The target is the putative oxidoreductase DltE, from Bacteroidota.

Target sequence: MINVTSGLAFVPYTKVPVYSATKAFFHSFTLSLQYLLQSKNIEVIEIIPPALNTDLGGKGLHDAAPPVSDFIQAIFNQLQAGKTELTFSFSEVLVKANPEELKSAFQRLNPS

Starting design, a 67-residue minibinder: QRLRDFRIFDGGPSFADDVTRLLGDPEAARALRAVWAAHLASLPPSPADREIVRRLREEFRRRFASQ

Backbone model:
């Protein structure tokens, strides 16, 4: 089982509060499934793209978005290394963030 | 090797069906369908979001499902 969630599970975008909450739900439920499905010999893997809805969270920021090919390569490298939480770029930062860092990321995504 | 059989989900109806079958928990399935309906009503899937999932499905199929 491979579940594709979102960086919005970790830092909500307040202009779409229900959407952000549904991503947090899916992430949390995926963690439970990783435990519950062990007894059925089913591995549950989570893929967490960066918050790729850049039009909502980063529309004024014209960085070169990472190519989808770089994302795919990074995911497969982590998969072959045996990881069950697969991240790339900003989603790697979010999953490693402590509570204080998440509060800072929230304020940057939801300014003023 | 690890991925002889795989299925990729973004939280949609097929995920709720699989969870119902695997856990035998119709209340969980009902909650998952309700969350998915709220997800669609709150923000229609963007082309970028659909492209990521489609691209992942294609790459997994190329690398594991037909080799």
């Amino acid at each position: 089982m491979i579940n594709v969630t979102s960086g919005l599970a970790f830092v909500p975008y307040t202009k779409v509060p229900v959407y952000s909450a549904t991503k947090a739900f899916f992430h949390s439920f995926t963690l439970s499934l990783q435990y519950l499905l062990q007894s059925k010999n089913i591995e549950v893997i989570e893929i967490i793209p960066p918050a790729l809805n850049t039009d909502l969270g980063g529309k004024g920021l014209h960085d070169a978005a990472p190519p989808v090919s770089d994302f795919i390569q990074a995911i497969f490298n982590q998969l072959q290394a045996g990881k069950t939480e697969l991240t790339f770029s900003f989603s790697e930062v979010l999953v490693k963030a402590n509570p204080e860092e998440l509060k800072s990321a929230f304020q940057r995504l939801n300014p003023s | 090797q690890r991925l002889r059989d795989f299925r990729i989900f973004d939280g949609g109806p097929s995920f709720a069906d699989d969870v119902t079958r695997l856990l035998g928990d119709p209340e969980a399935a009902r909650a998952l369908r309700a969350v998915w309906a709220a997800h669609l009503a709150s923000l229609p899937p963007s082309p970028a979001d659909r492209e990521i999932v489609r691209r992942l499905r294609e790459e997994f199929r190329r690398r594991f499902a037909s080799q």

Every structure and every change in binding described here was computed by a model; none was measured in an experiment.

The first candidate, built on the starting design as the parent, combined four swaps in the binder's helices: L23M + H39W + I52V + L56W. Versus the parent, the L23M + H39W + I52V + L56W variant is probably much the weaker binder. In the parent, Leu23 packed on the target's Leu33 and Leu36, His39 hydrogen-bonded to Thr22 and lay against Tyr19, Ile52 touched Pro49, Leu52 and Phe71, and Leu56 filled a greasy patch of Val4, Ile47, Phe71 and Ile72. The variant's pose was too uncertain to read new contacts from. The two tryptophans may have been too bulky for their places, but four swaps at once cannot be told apart. The parent stayed as it was.

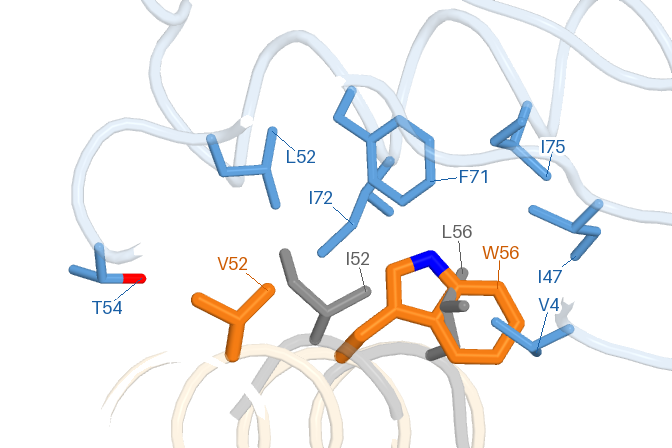
L56W and I52V on the binder, old side chains in gray and new ones in orange, near the target's Val4, Ile47, Leu52, Thr54, Phe71, Ile72 and Ile75 in blue. In every panel, a dashed line is a polar contact in that particular model; only those that persist from model to model count as bonds in the text.

The next candidate made one swap, V35I, in the binder's second helix. Against the parent, V35I was predicted to leave the binder essentially unchanged. Val35 had packed on the target's Thr22 and Phe25; Ile35 kept both and reached Phe26 as well, while the binder's Phe15 let go of that same Phe26. One hydrophobic side chain had replaced another of similar character, which probably explains the small effect. The swap was not carried forward.

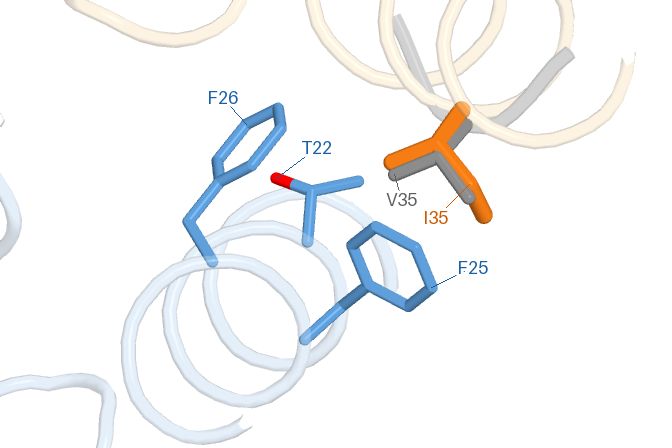
V35I on the binder, beside the target's Thr22, Phe25 and Phe26.

F60E came next, in the third helix of the same parent. Per the model, F60E probably impairs recognition of the target. Phe60 had been buried against the target's Ile2, Ile47, Phe76 and Leu79, whereas Glu60 only grazed Phe76. A charged side chain is a poor match for so oily a surface, and that is the likely reason for the loss. A new salt bridge between the binder's Asp49 and the target's Lys23 evidently did not make up for it. The parent kept Phe60.

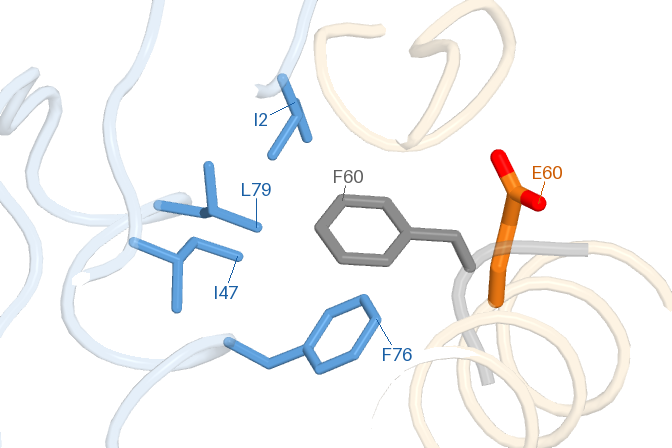
F60E on the binder, facing the target's Ile2, Ile47, Phe76 and Leu79.

Another candidate spread its swaps widely: I8F on the binder's strand, G11R in the loop after it, and I52M + R63L on the third helix. In the I8F + G11R + I52M + R63L variant, recognition of the target was predicted to be poorer. Ile8 had packed on the target's Ile2, Gly11 had lightly touched Phe26, Ile52 had sat against Pro49, Leu52 and Phe71, and Arg63 had lain along Phe76. The model could not place the variant reliably, so its own contacts are unknown. Putting a large, charged arginine where glycine had been may have caused trouble, but nothing here isolates it. The parent was unchanged.

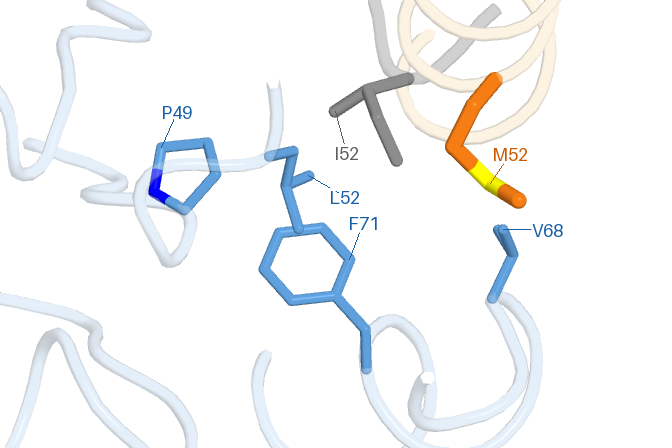
I52M, with the variant laid onto the earlier design's pose, near the target's Pro49, Leu52, Val68 and Phe71.

The following candidate joined R2H in the binder's first loop, V19L + L22V in its first helix and H39Y in its second. The R2H + V19L + L22V + H39Y variant showed reduced predicted binding to the target. The parent's Arg2 had formed a salt bridge with the target's Glu43 and a hydrogen bond to the backbone of Leu79. Val19 had packed on Phe29, Leu22 on Leu37 and Ile42, and His39 on Tyr19 and Thr22. No trustworthy pose emerged for the variant. Histidine carries a positive charge less dependably than arginine, so a weaker hold on Glu43 is one plausible cause among four. None of these swaps was kept.

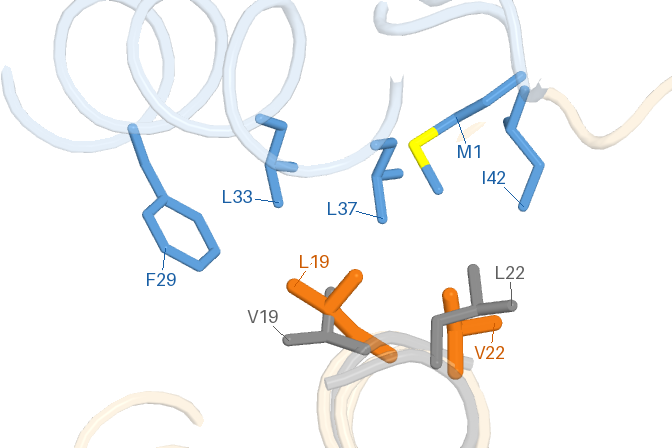
L22V and V19L on the binder, near the target's Met1, Phe29, Leu33, Leu37 and Ile42.

Next came F15R + L32P + R55Q + F64A, which touched all three helices. Versus the parent, the F15R + L32P + R55Q + F64A variant is probably the weaker binder. Phe15 had nestled among the target's Met1, Phe26, Phe29 and Leu33, and Phe64 had packed on Phe76; neither Arg15 nor Ala64 held any steady contact. Pro32 still met Phe25 and Phe29, and Gln55 still met Val68. Losing two aromatic side chains from greasy surfaces probably mattered, though the separate shares are unknown. The parent went on unaltered.

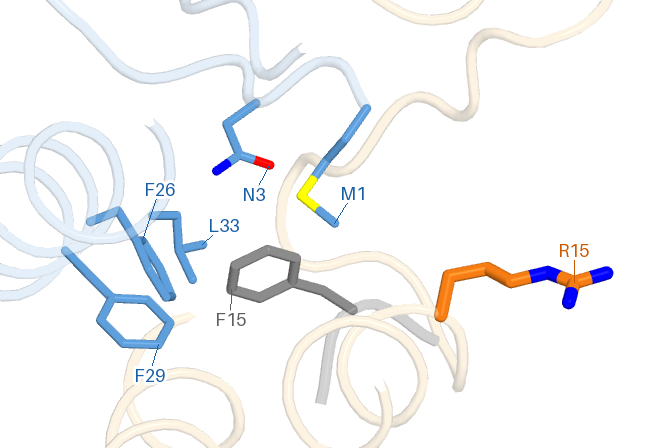
F15R on the binder, near the target's Met1, Asn3, Phe26, Phe29 and Leu33.

The candidate after that carried L3I + L23M + L32N + F64A. Against the parent, L3I + L23M + L32N + F64A was predicted to leave the binder a poorer one. Leu3 had packed on the target's Leu79, Leu23 on Leu33 and Leu36, Leu32 on Phe25 and Phe29, and Phe64 on Phe76. The variant's pose was again too doubtful to interpret. Asparagine is polar and would be expected to sit badly between two phenylalanines, but the other three swaps could have contributed. The parent was retained.

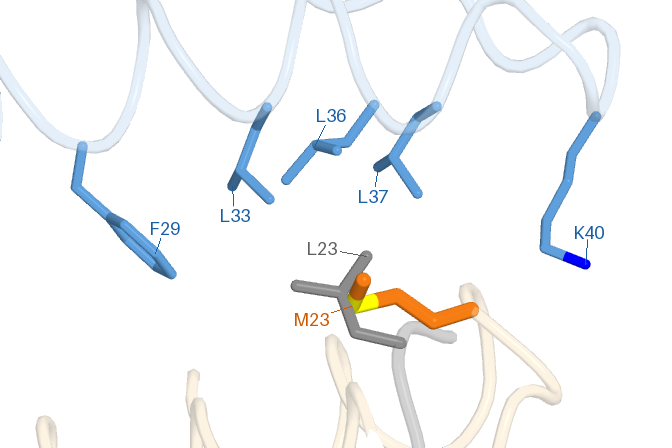
L23M on the binder, near the target's Phe29, Leu33, Leu36, Leu37 and Lys40.

R7I followed as a single swap on the binder's short strand. Per the model, R7I probably impairs recognition of the target. Residue 7 had joined the target's Ile2 by a hydrogen bond between the two backbones. Ile7 lost that bond, touching Ile2 and Asn3 only lightly. Nearby, Arg2 gave up its salt bridge with Glu43 and its bond to the backbone of Leu79. Since isoleucine also has a backbone able to pair, the damage perhaps came from a shift of this whole edge; the contacts do not say why it shifted. Arg7 stayed.

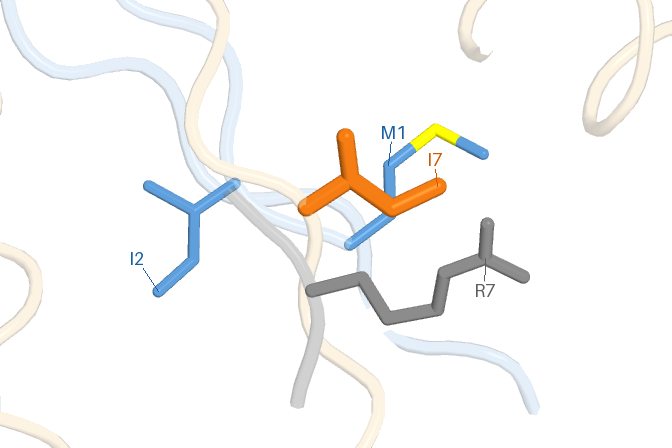
R7I on the binder, beside the target's Met1 and Ile2.

Two residues along the same strand, a candidate tried F9Y. In the F9Y variant, recognition of the target was predicted to be better. Phe9 had packed on the target's Met1 while its backbone bonded with the backbones of Ile2 and Val4, and Tyr9 did exactly the same. The listed contacts therefore do not explain the gain; they show only that the added hydroxyl was accommodated. F9Y was carried forward, and the design containing it became the parent.

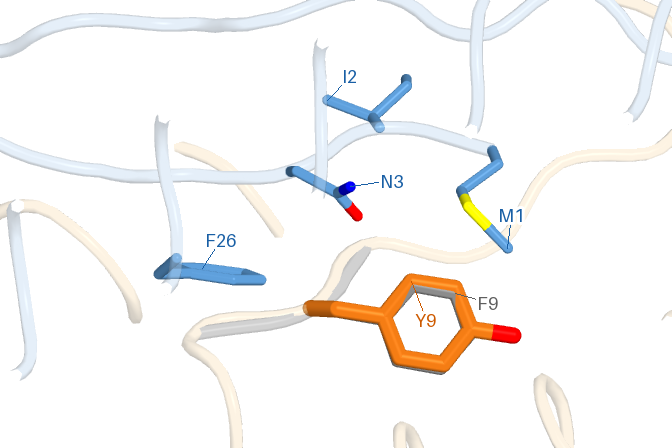
F9Y on the binder, near the target's Met1, Ile2, Asn3 and Phe26.

On this new parent, H39S changed the second helix. The H39S variant showed improved predicted binding to the target. His39 had packed on the target's Tyr19, Thr22 and Lys23 and hydrogen-bonded to Thr22; Ser39 kept only its packing on Thr22. Elsewhere the binder's Ala28 gained Phe29 and Leu32 lost Phe25. Fewer contacts gave a better prediction, which suggests that a small polar side chain suits this spot more than a bulky ring. The parent now held F9Y + H39S.

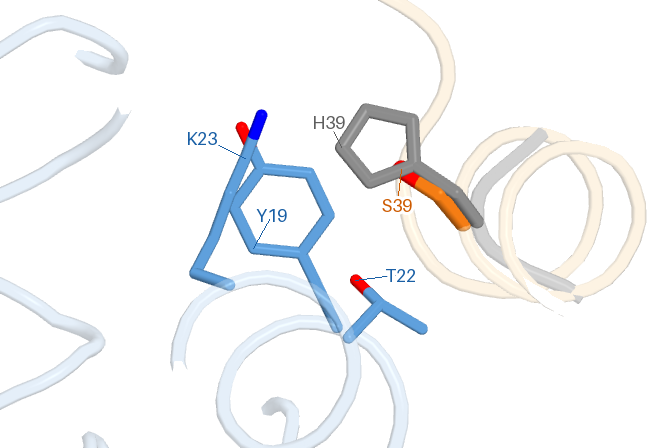
H39S on the binder, near the target's Tyr19, Thr22 and Lys23.

A48Q was then tried at the start of the third helix. Versus the parent, the A48Q variant is probably an equally good binder. Ala48 had scarcely reached the target's Leu52, and Gln48 made no lasting contact at all. With so little at stake there, a neutral result is unsurprising. The parent remained F9Y + H39S.

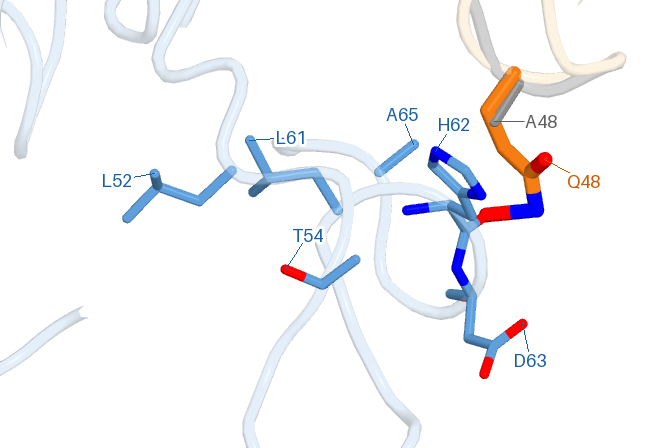
A48Q on the binder, near the target's Leu52, Thr54, Leu61, His62, Asp63 and Ala65.

L43Y altered the loop between the second and third helices. Against the parent, L43Y was predicted to leave the binder about as good as before. Leu43 had packed on the target's Val16, Tyr19, Asn53 and Leu56; Tyr43 held on to Tyr19 and Leu56 only, and the binder's Asp49 lost its packing on Asn53. Tyrosine's large, partly greasy ring may have compensated for the missing contacts. The swap was not adopted.

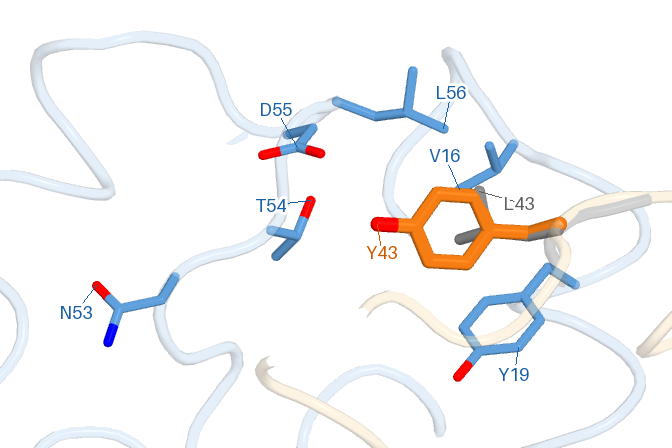
L43Y on the binder, near the target's Val16, Tyr19, Asn53, Thr54, Asp55 and Leu56.

A four-part candidate followed: L32E + L43M + L56V + R63Y. Per the model, L32E + L43M + L56V + R63Y probably impairs recognition of the target severely. Leu32 had packed on the target's Phe29, but Glu32 found no steady partner. Met43 moved to Thr22, Phe25 and Phe26, and Val56 kept only Ile47 from Leu56's four partners. Tyr63 did hold Phe76 and gained a hydrogen bond to Gln80. A negative charge near phenylalanines is a likely contributor, though the swaps were never separated. The parent stood.

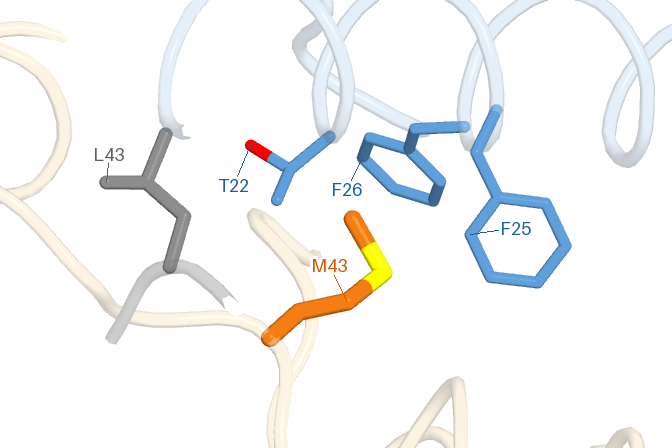
L43M, with the old binder laid onto the new pose, near the target's Thr22, Phe25 and Phe26.

V35I returned, this time on the F9Y + H39S parent. In the V35I variant, recognition of the target was predicted to be intact. Ile35 packed on the target's Thr22 and Phe25 just as Val35 had, and the only loss was Phe64's contact with Leu79. Both side chains are hydrophobic, so this surface probably accepts either. Val35 was kept.

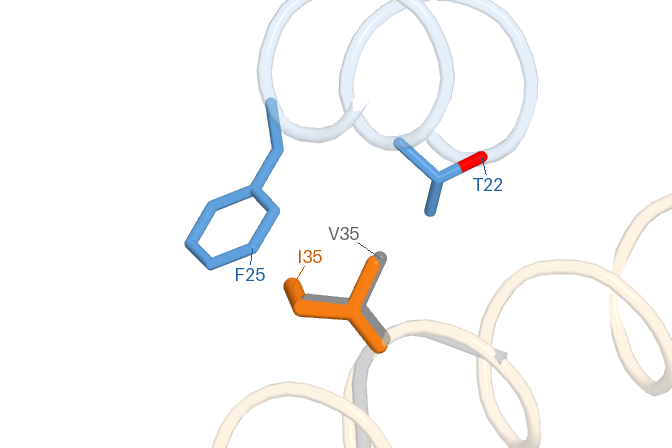
V35I on the binder, beside the target's Thr22 and Phe25.

Another candidate joined L43Y + A48Q to two new swaps in the third helix, D49W + F60L. The L43Y + A48Q + D49W + F60L variant showed improved predicted binding to the target. Asp49 had hydrogen-bonded to the backbone of the target's Asn53; Trp49 gave that up and packed on Val4, Pro49 and Asn53. Leu60 left Ile2 and Ile47 but held Phe76 and Leu79 and added Ile75. Tyr43 met Val16, Tyr19 and Leu52, and Gln48 again had no steady contact. Trp49's broad aromatic surface may have helped, but since L43Y and A48Q were neutral alone, the gain could lie in D49W, F60L or the combination. All four swaps were carried forward.

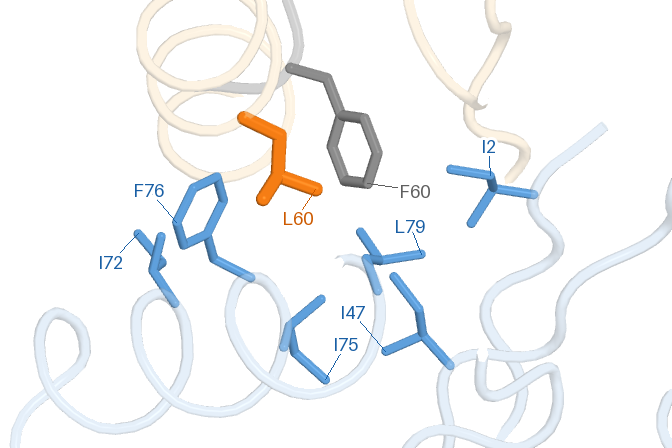
F60L on the binder, near the target's Ile2, Ile47, Ile72, Ile75, Phe76 and Leu79.

I52L was tested on that enlarged parent. Versus the parent, the I52L variant is probably an equally good binder. Ile52 had packed on the target's Leu56, Val68 and Phe71; Leu52 exchanged Val68 for Pro49 and kept the other two. The two side chains are equally greasy and the same size, which fits the neutral prediction. Ile52 stayed.

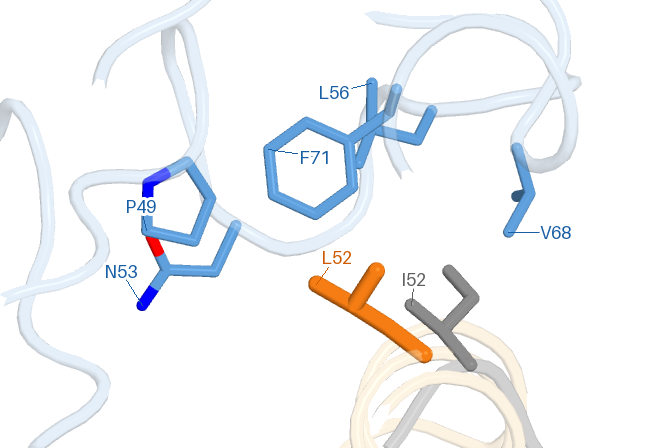
I52L on the binder, near the target's Pro49, Asn53, Leu56, Val68 and Phe71.

The overall best was therefore the parent carrying F9Y + H39S + L43Y + A48Q + D49W + F60L, predicted to bind far better than the starting design.

Final design: QRLRDFRIYDGGPSFADDVTRLLGDPEAARALRAVWAASLASYPPSPQWREIVRRLREELRRRFASQ

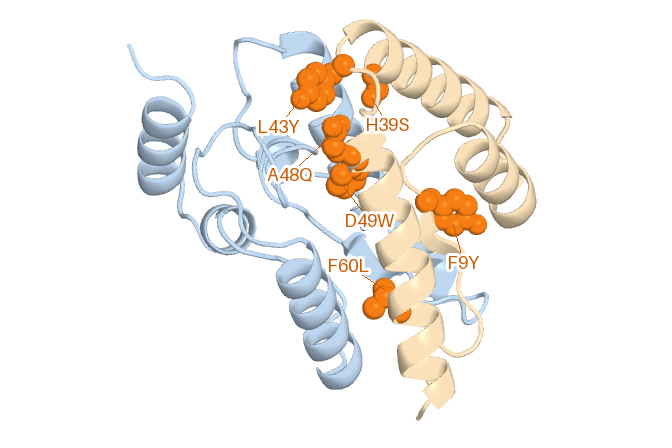
The whole final complex, with the target in pale blue, the binder in pale orange and the side chains that differ from the start as orange spheres.

Taken together, the predictions favor a binder that covers this target's oily surfaces with oily side chains and pairs with its edge strand. At position 60, phenylalanine and leucine both served against the target's Phe76 and Leu79, while glutamate alone cost binding. Positions 15, 32, 56 and 64 also rest on hydrophobic patches; polar, charged or shortened replacements there appeared only in losing mixtures, so avoiding them is sensible but not proven. Position 35 accepts valine or isoleucine, and position 52 isoleucine or leucine. On the strand, residues 7 and 9 should keep their backbone bonds to Ile2 and Val4, with arginine favored over isoleucine at 7 and tyrosine over phenylalanine at 9. Position 39 favors small, polar serine over histidine, and the larger tryptophan and tyrosine fared poorly there, though only in mixtures. Arg2, paired with the target's Glu43, looks worth keeping. Position 43 takes leucine or tyrosine, position 48 matters little, and tryptophan at 49 is promising but was never tested by itself.